# Side-chain changes in a minibinder against glycine cleavage system H protein

The target is the lipoyl-binding domain of glycine cleavage system H protein from Kocuria rhizophila.

Target sequence: TFKVGITDHAQSELGEVVFVQLPEVGDTVTAGDVVGEIESTKSVSDLFAPVTGEIVSVNDELADNPGLLNEAPYEAGWLFTVR

Starting binder sequence: QPKYMFVYIRPEGEPDGPINLDMSEDMTKEEFLKWVKENQGEAWEWLKENYPDIYKQLMDLIDRFFQ

Predicted complex (target, then binder):
Amino acid sequence: TFKVGITDHAQSELGEVVFVQLPEVGDTVTAGDVVGEIESTKSVSDLFAPVTGEIVSVNDELADNPGLLNEAPYEAGWLFTVR
Amino acid sequence: QPKYMFVYIRPEGEPDGPINLDMSEDMTKEEFLKWVKENQGEAWEWLKENYPDIYKQLMDLIDRFFQ
């Protein structure tokens, strides 16, 4: 499986994240396609899939704690996994 | 084609940490690949050895992003 998230550069550019829309477990995604969105106090950005595959898990904590993308993008702030 | 893509992937078992896809229209493909070689070369070589299909997908994505 492959864990996907936003980079530290991305969270810095976005500013304070207030909402994350993720794909659903079981969805098939294609590399380069929009699969969700990230909303910050500054803007709304599309979330792109980097690889083709099936969504295995999503980070359920982001609904209540979207700021995890700012605080720990590589750790607690992951988005979804793909196989 | 998107003007930027700022995500990472982290394959299960990959020893060197996340593989960043920080691409923007401000740079050339050559500049991006140079950064990759200098900063993430071991991670990308591991990916090429262990997940060649995913490596190919990423290289195709990079090509499409930059033209």
């Amino acid at each position: 499986t492959f864990k996907v998230g936003i980079t530290d550069h991305a969270q810095s550019e976005l500013g304070e994240v207030v909402f994350v829309q993720l794909p659903e477990v079981g969805d098939t995604v294609t590399a380069g396609d929009v699969v969700g969105e990230i909303e910050s106090t500054k803007s709304v950005s599309d979330l792109f899939a980097p690889v083709t595959g099936e969504i295995v898990s999503v980070n359920d904590e982001l609904a209540d704690n979207p700021g995890l993308l700012n605080e720990a993008p590589y750790e607690a702030g992951w988005l979804f996994t793909v196989r | 084609q998107p003007k930027y893509m700022f995500v990472y992937i982290r394959p299960e078992g990959e020893p060197d940490g996340p593989i960043n896809l920080d691409m923007s229209e401000d740079m050339t493909k050559e500049e991006f690949l140079k950064w990759v070689k200098e900063n993430q070369g071991e991670a990308w070589e591991w990916l090429k050895e262990n997940y060649p299909d995913i490596y190919k997908q990423l290289m195709d994505l990079i090509d499409r992003f930059f033209q």

All structures and effects on binding are computed predictions, not measurements.

## Around target Tyr74 and Thr7

In step 1, P18R, placed in the starting design, seems favorable to predicted binding. Both residues rest against target Tyr74 from a binder loop, but a flexible, positively charged side chain may suit the aromatic ring better. The variant becomes the baseline, the design on which the next change is made.

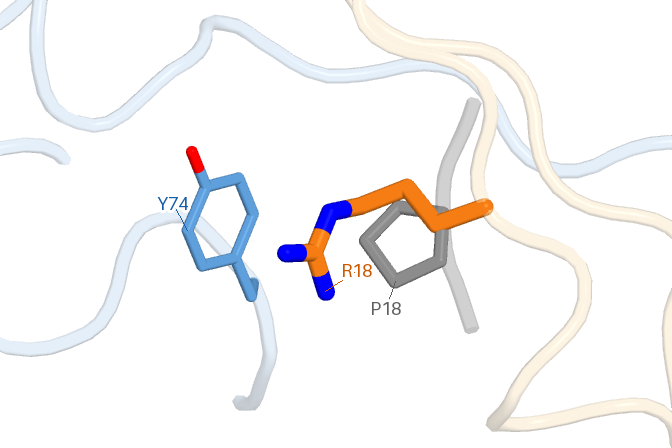
P18R beside target Tyr74, with the old side chain gray, the new one orange and the target's residues blue. These views use one predicted model apiece and draw its polar contacts as dashes; the description keeps to bonds found in a majority of the models.

Step 2 combines N20V and V36A, a pair predicted to enhance affinity. On the binder's second strand, Val20 still touches target Thr7 but gives up the hydrogen bond to target Tyr74, while binder Tyr8 and Ile9 gain packing. Position 36 has no lasting target contact. Neither change is tested alone, and both are kept.

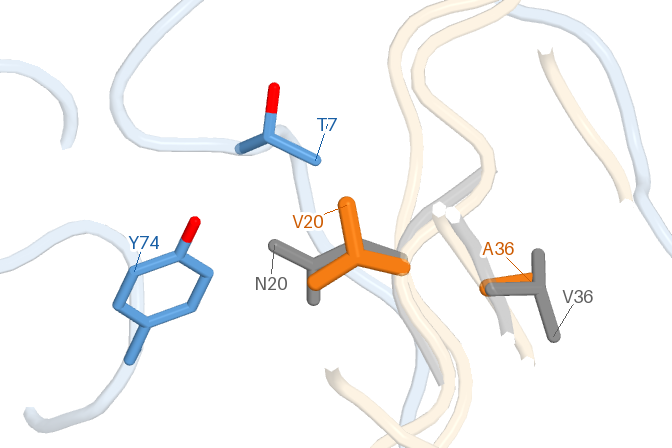
N20V and V36A, with target Thr7 and Tyr74.

According to the prediction, the step 3 variant, D22N with L47F and Y51F, binds worse than the baseline. Binder Asn22 retains the hydrogen bond to target Thr7 but loses contact with target His9, which may prefer an acidic neighbor. Both new phenylalanines meet target Phe2, as their predecessors do.

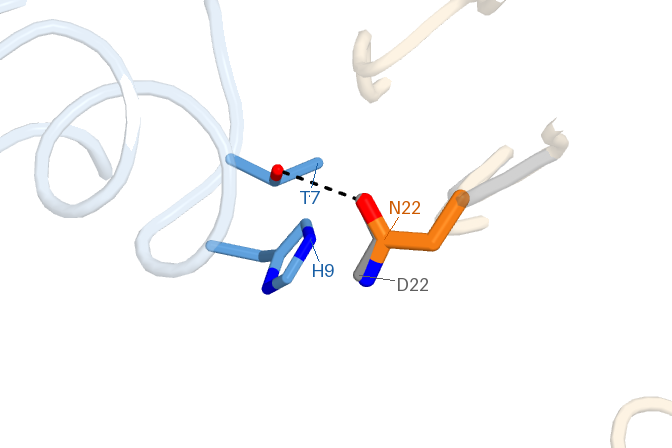
D22N, with target Thr7 and His9.

Step 4 sets R10E, D22T and Y51W against the baseline, and modelled binding is judged far worse. Binder Glu10 gains a salt bridge to target Lys3, but binder Thr22 lacks the hydrogen bond to target Thr7. That loss, or the bulk of tryptophan against target Phe2, may outweigh the new charge pair.

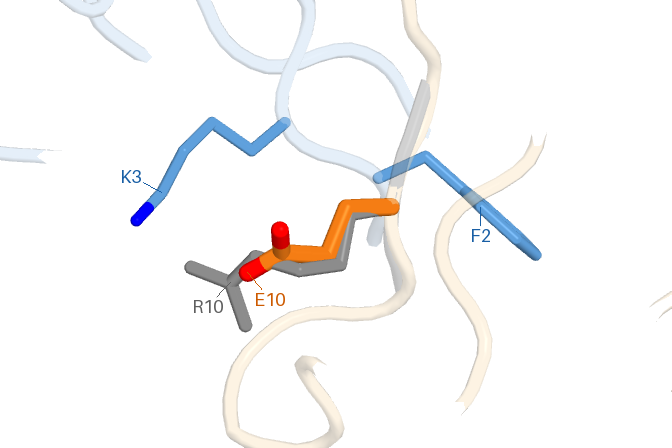
R10E, with target Phe2 and Lys3.

In step 5, R18W appears strongly unfavorable to predicted binding. Tryptophan still reaches target Tyr74, but binder Tyr8 and Val20 lose their packing against target Pro73 and Thr7, respectively. The rigid ring may disturb its neighbors where arginine can bend around them.

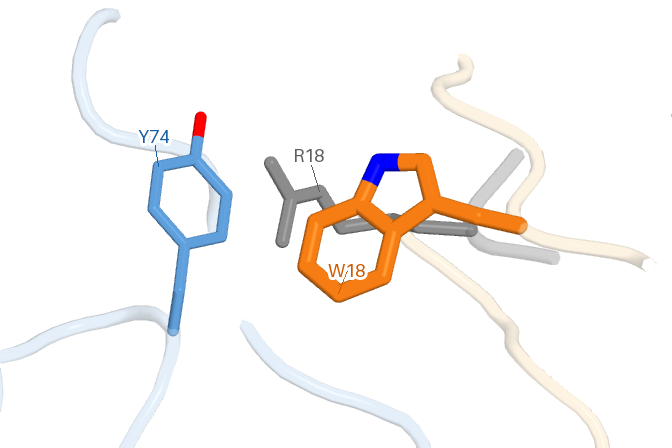
R18W, with target Tyr74.

## The paired strand and its adjoining loops

Step 6 pairs P2G with F6Q and is predicted to reduce affinity. Binder Gln6 keeps the backbone hydrogen bond to target Thr7 and trades contact with target His9 for a hydrogen bond to target Glu13. Binder position 2 has no persistent contact in this comparison, although glycine could loosen the chain end.

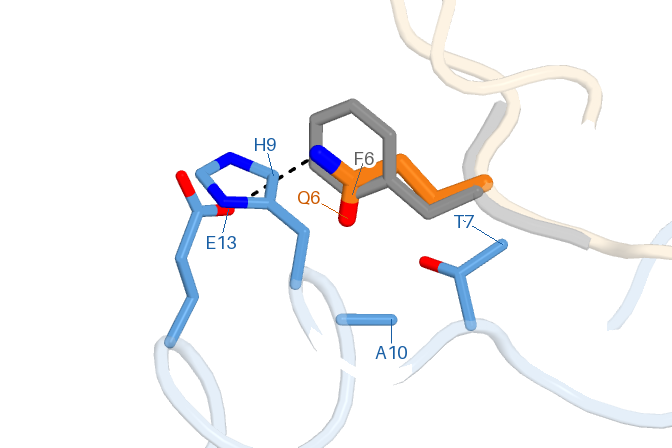
F6Q, with target Thr7, His9, Ala10 and Glu13.

The P11V variant of step 7 is expected to bind worse than the baseline. Valine still meets target Phe2, but binder Leu47 loses that ring and binder Ile9 loses target Val4. Proline's rigidity may hold the end of the strand in a shape that supports this packing.

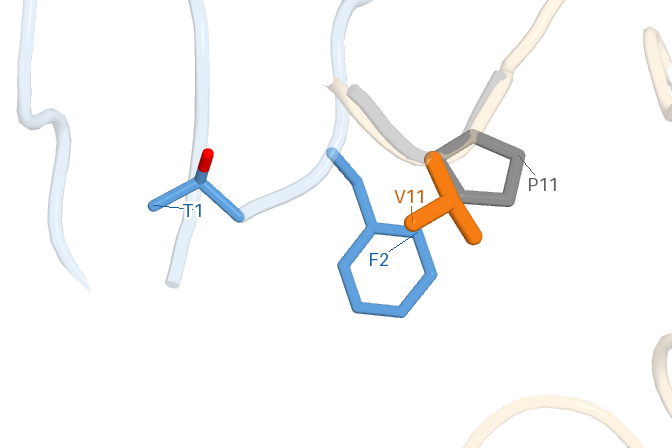
P11V, with target Thr1 and Phe2.

Step 8 compares E14N with the baseline, and computed binding is about equivalent. Neither side chain engages the target consistently from this binder loop, which fits the neutral result. The change is not carried forward.

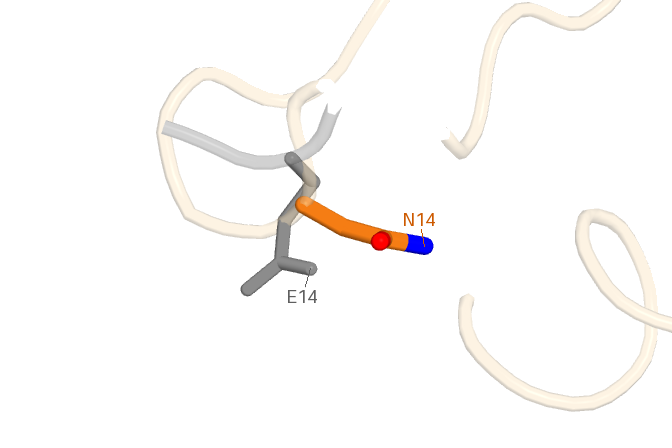
E14N, with no target residue near enough to be drawn.

In step 9, Y8H, I9K and Y51V together seem highly unfavorable to predicted binding. In the baseline, binder Tyr8 lies across target residues 4 to 7, Pro73 and Tyr74, while binder Ile9 sits among target Phe2, Val4, Pro50 and Val51. In the variant, the binder shifts and its original backbone bonds to target Gly5 and Thr7 are lost. Shrinking the ring and bringing a charge to a hydrophobic patch are both plausible causes.

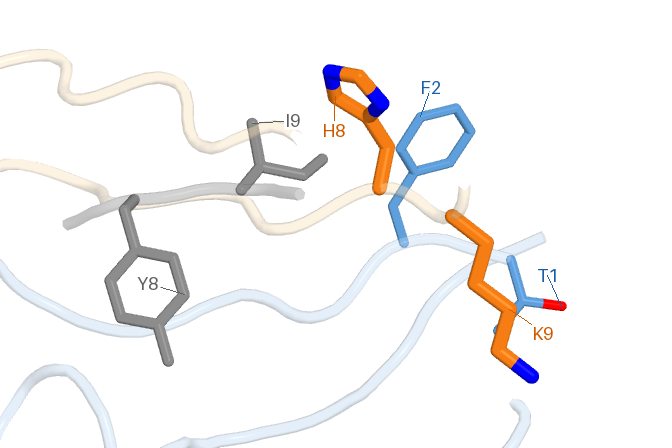
Y8H and I9K, with target Thr1 and Phe2 and the old binder laid onto the new pose.

Step 10, comprising R10S, E12D and V20K, is modelled as affinity-reducing. Binder Ser10 removes a like charge near target Lys3, and binder Lys20 adds a hydrogen bond to target Tyr74. However, the shorter Asp12 of the binder keeps only its backbone bond to target Thr1, suggesting that glutamate's reach is useful.

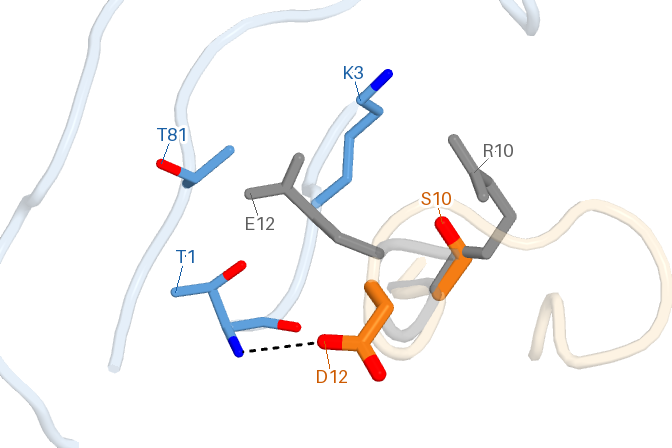
E12D and R10S, with target Thr1, Lys3 and Thr81.

According to the prediction, the step 11 variant, Y4S with F6N and G13E, binds better than the baseline. Binder Asn6 preserves the backbone bond to target Thr7 and contact with target Ala10, but no longer meets target His9. Binder position 4 only grazes target Phe48 either way, and binder position 13 has no regular partner. The contacts do not explain the gain. All three changes enter the baseline.

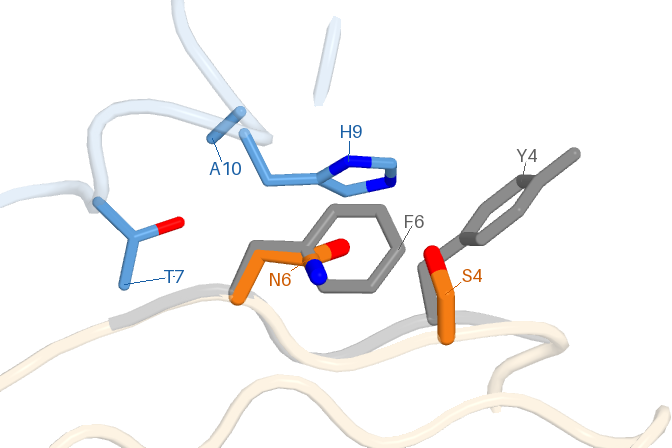
F6N and Y4S, with target Thr7, His9 and Ala10.

Step 12 weighs N6F, Y8I and R18D against this baseline, and predicted binding is far worse. Binder Phe6 regains target His9, but binder Asp18 leaves target Tyr74. Binder Ile8 keeps the backbone bond to target Gly5 while losing much of tyrosine's packing and its hydrogen bond to the backbone of target Pro73. Strand pairing alone appears unable to make up for these side chains.

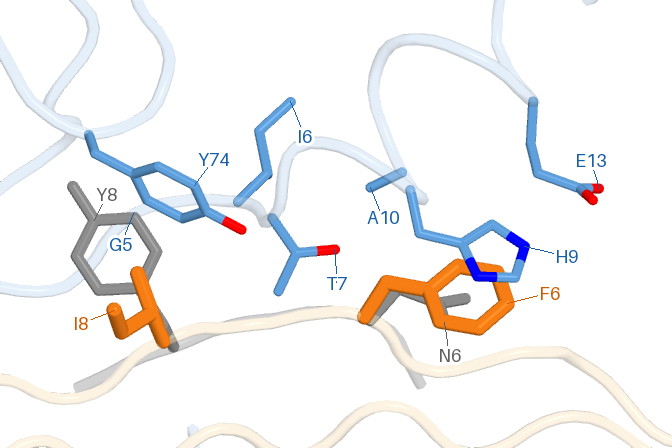
Y8I and N6F, with target Gly5, Ile6, Thr7, His9, Ala10, Glu13 and Tyr74.

In step 13, N6Q with L47I appears unfavorable to modelled binding. Glutamine again forms a hydrogen bond to target Glu13 without a net benefit. Binder Ile47 still contacts target Phe2, although its branching near the backbone may suit the helix less well than leucine.

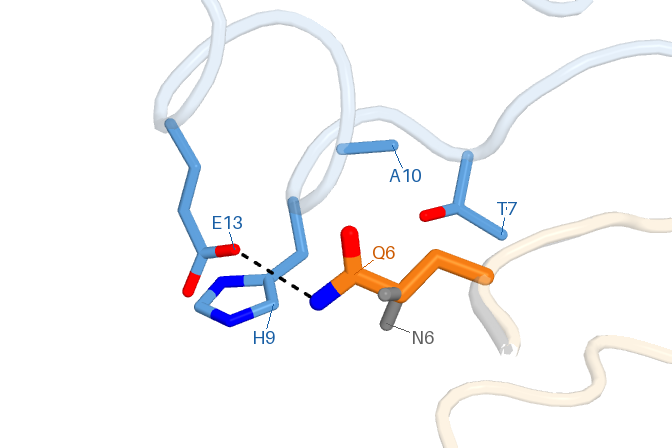
N6Q, with target Thr7, His9, Ala10 and Glu13.

Step 14 introduces S4K, R10E and V20Q, a combination predicted to lower affinity. Binder Lys4 forms a salt bridge with target Glu13, and binder Gln20 a hydrogen bond with target Tyr74. Binder Glu10 makes no salt bridge to target Lys3 this time, and binder Glu12 loses a hydrogen bond to target Thr1. The new polar pairs may gain little over contact with water.

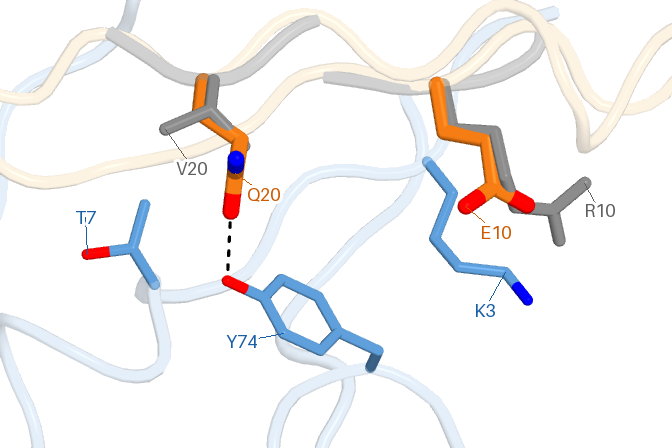
R10E and V20Q, with target Lys3, Thr7 and Tyr74.

## The surface around target Phe2 and Pro50

The step 15 variant, S4W with I54V, is computed to bind far worse than the baseline. Binder Trp4 settles against target Phe48, while binder Met5 moves from that ring to target Ile6, Ile38 and Ser45. In the binder's third helix, the smaller Val54 still touches target Phe2. Either the rearrangement or looser packing could be responsible.

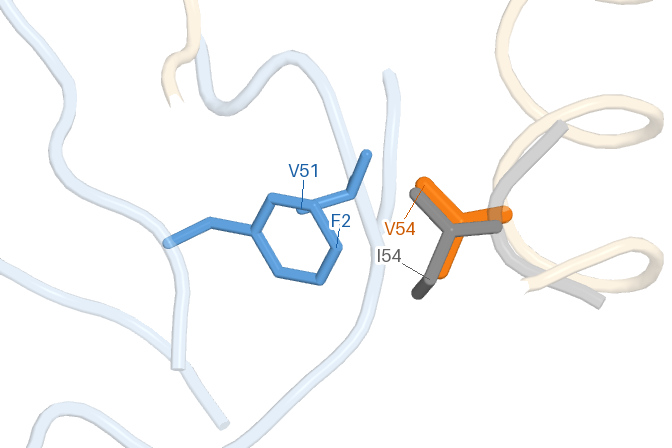
I54V, with target Phe2 and Val51.

Step 16 tests M5F and I9W against the baseline, and predicted binding is judged much poorer. Binder Phe5 adds contact with target Pro50, but binder Trp9 misses target Val4, and binder Leu47 parts from target Phe2. Tryptophan may be too large for the space that isoleucine fills.

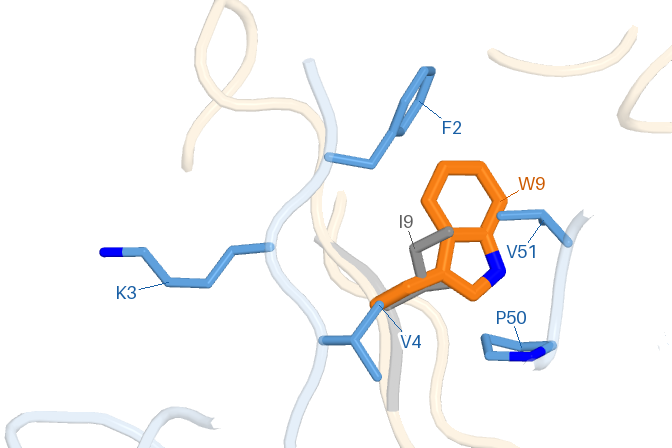
I9W, with target Phe2, Lys3, Val4, Pro50 and Val51.

In step 17, R18L, Q57Y and R64L seem unfavorable to predicted binding. Binder Tyr57 replaces a hydrogen bond to the backbone of target Thr52 with packing, and binder Leu64 loses a marginal contact with target Ala31. Binder Leu18 stays on target Tyr74 but carries no charge. These losses may outweigh the new bonds from binder Arg10 to target Tyr74 and Glu75.

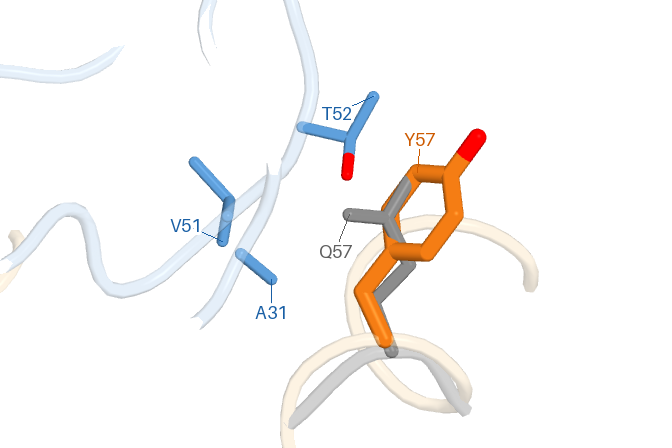
Q57Y, with target Ala31, Val51 and Thr52.

## The whole interface

The best design is that of step 11, which carries Y4S, F6N, G13E, P18R, N20V and V36A. It is predicted to bind far better than the starting design, and its interface is modelled with confidence.

Final binder sequence: QPKSMNVYIRPEEEPDGRIVLDMSEDMTKEEFLKWAKENQGEAWEWLKENYPDIYKQLMDLIDRFFQ

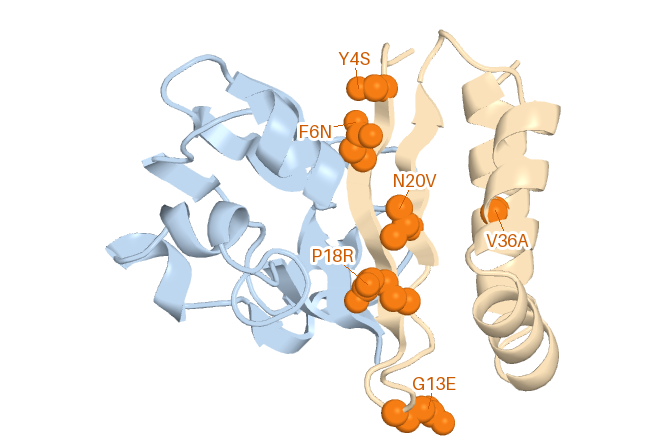
The final complex, with the target pale blue, the binder pale orange and side chains that differ from the start as orange spheres.

The predictions favor a binder strand whose residues 6, 8, 10 and 12 pair with the backbone of target Thr7, Gly5, Lys3 and Thr1. At its center, they favor tyrosine at position 8, reaching target Pro73 and Tyr74, and a medium-sized hydrophobic residue such as isoleucine at position 9. Binder Pro11, Leu47, Tyr51 and Ile54 surround target Phe2, while binder Val7, Leu58 and Leu61 cover target Pro50.

Single changes support arginine at binder position 18 and proline at 11. The other preferences rest on combined changes and are less certain, including those at positions 8 and 9, binder Ser4, Asn6 and Val20, and the hydrogen-bonding Glu12, Asp22 and Gln57.

The predictions disfavor variants that shrink binder Tyr8, put charge or bulk at position 9, or introduce tryptophan at 4, 18 or 51. Added salt bridges and hydrogen bonds at the rim repeatedly accompany poorer predicted binding, so a new contact is not in itself a reason to keep a change.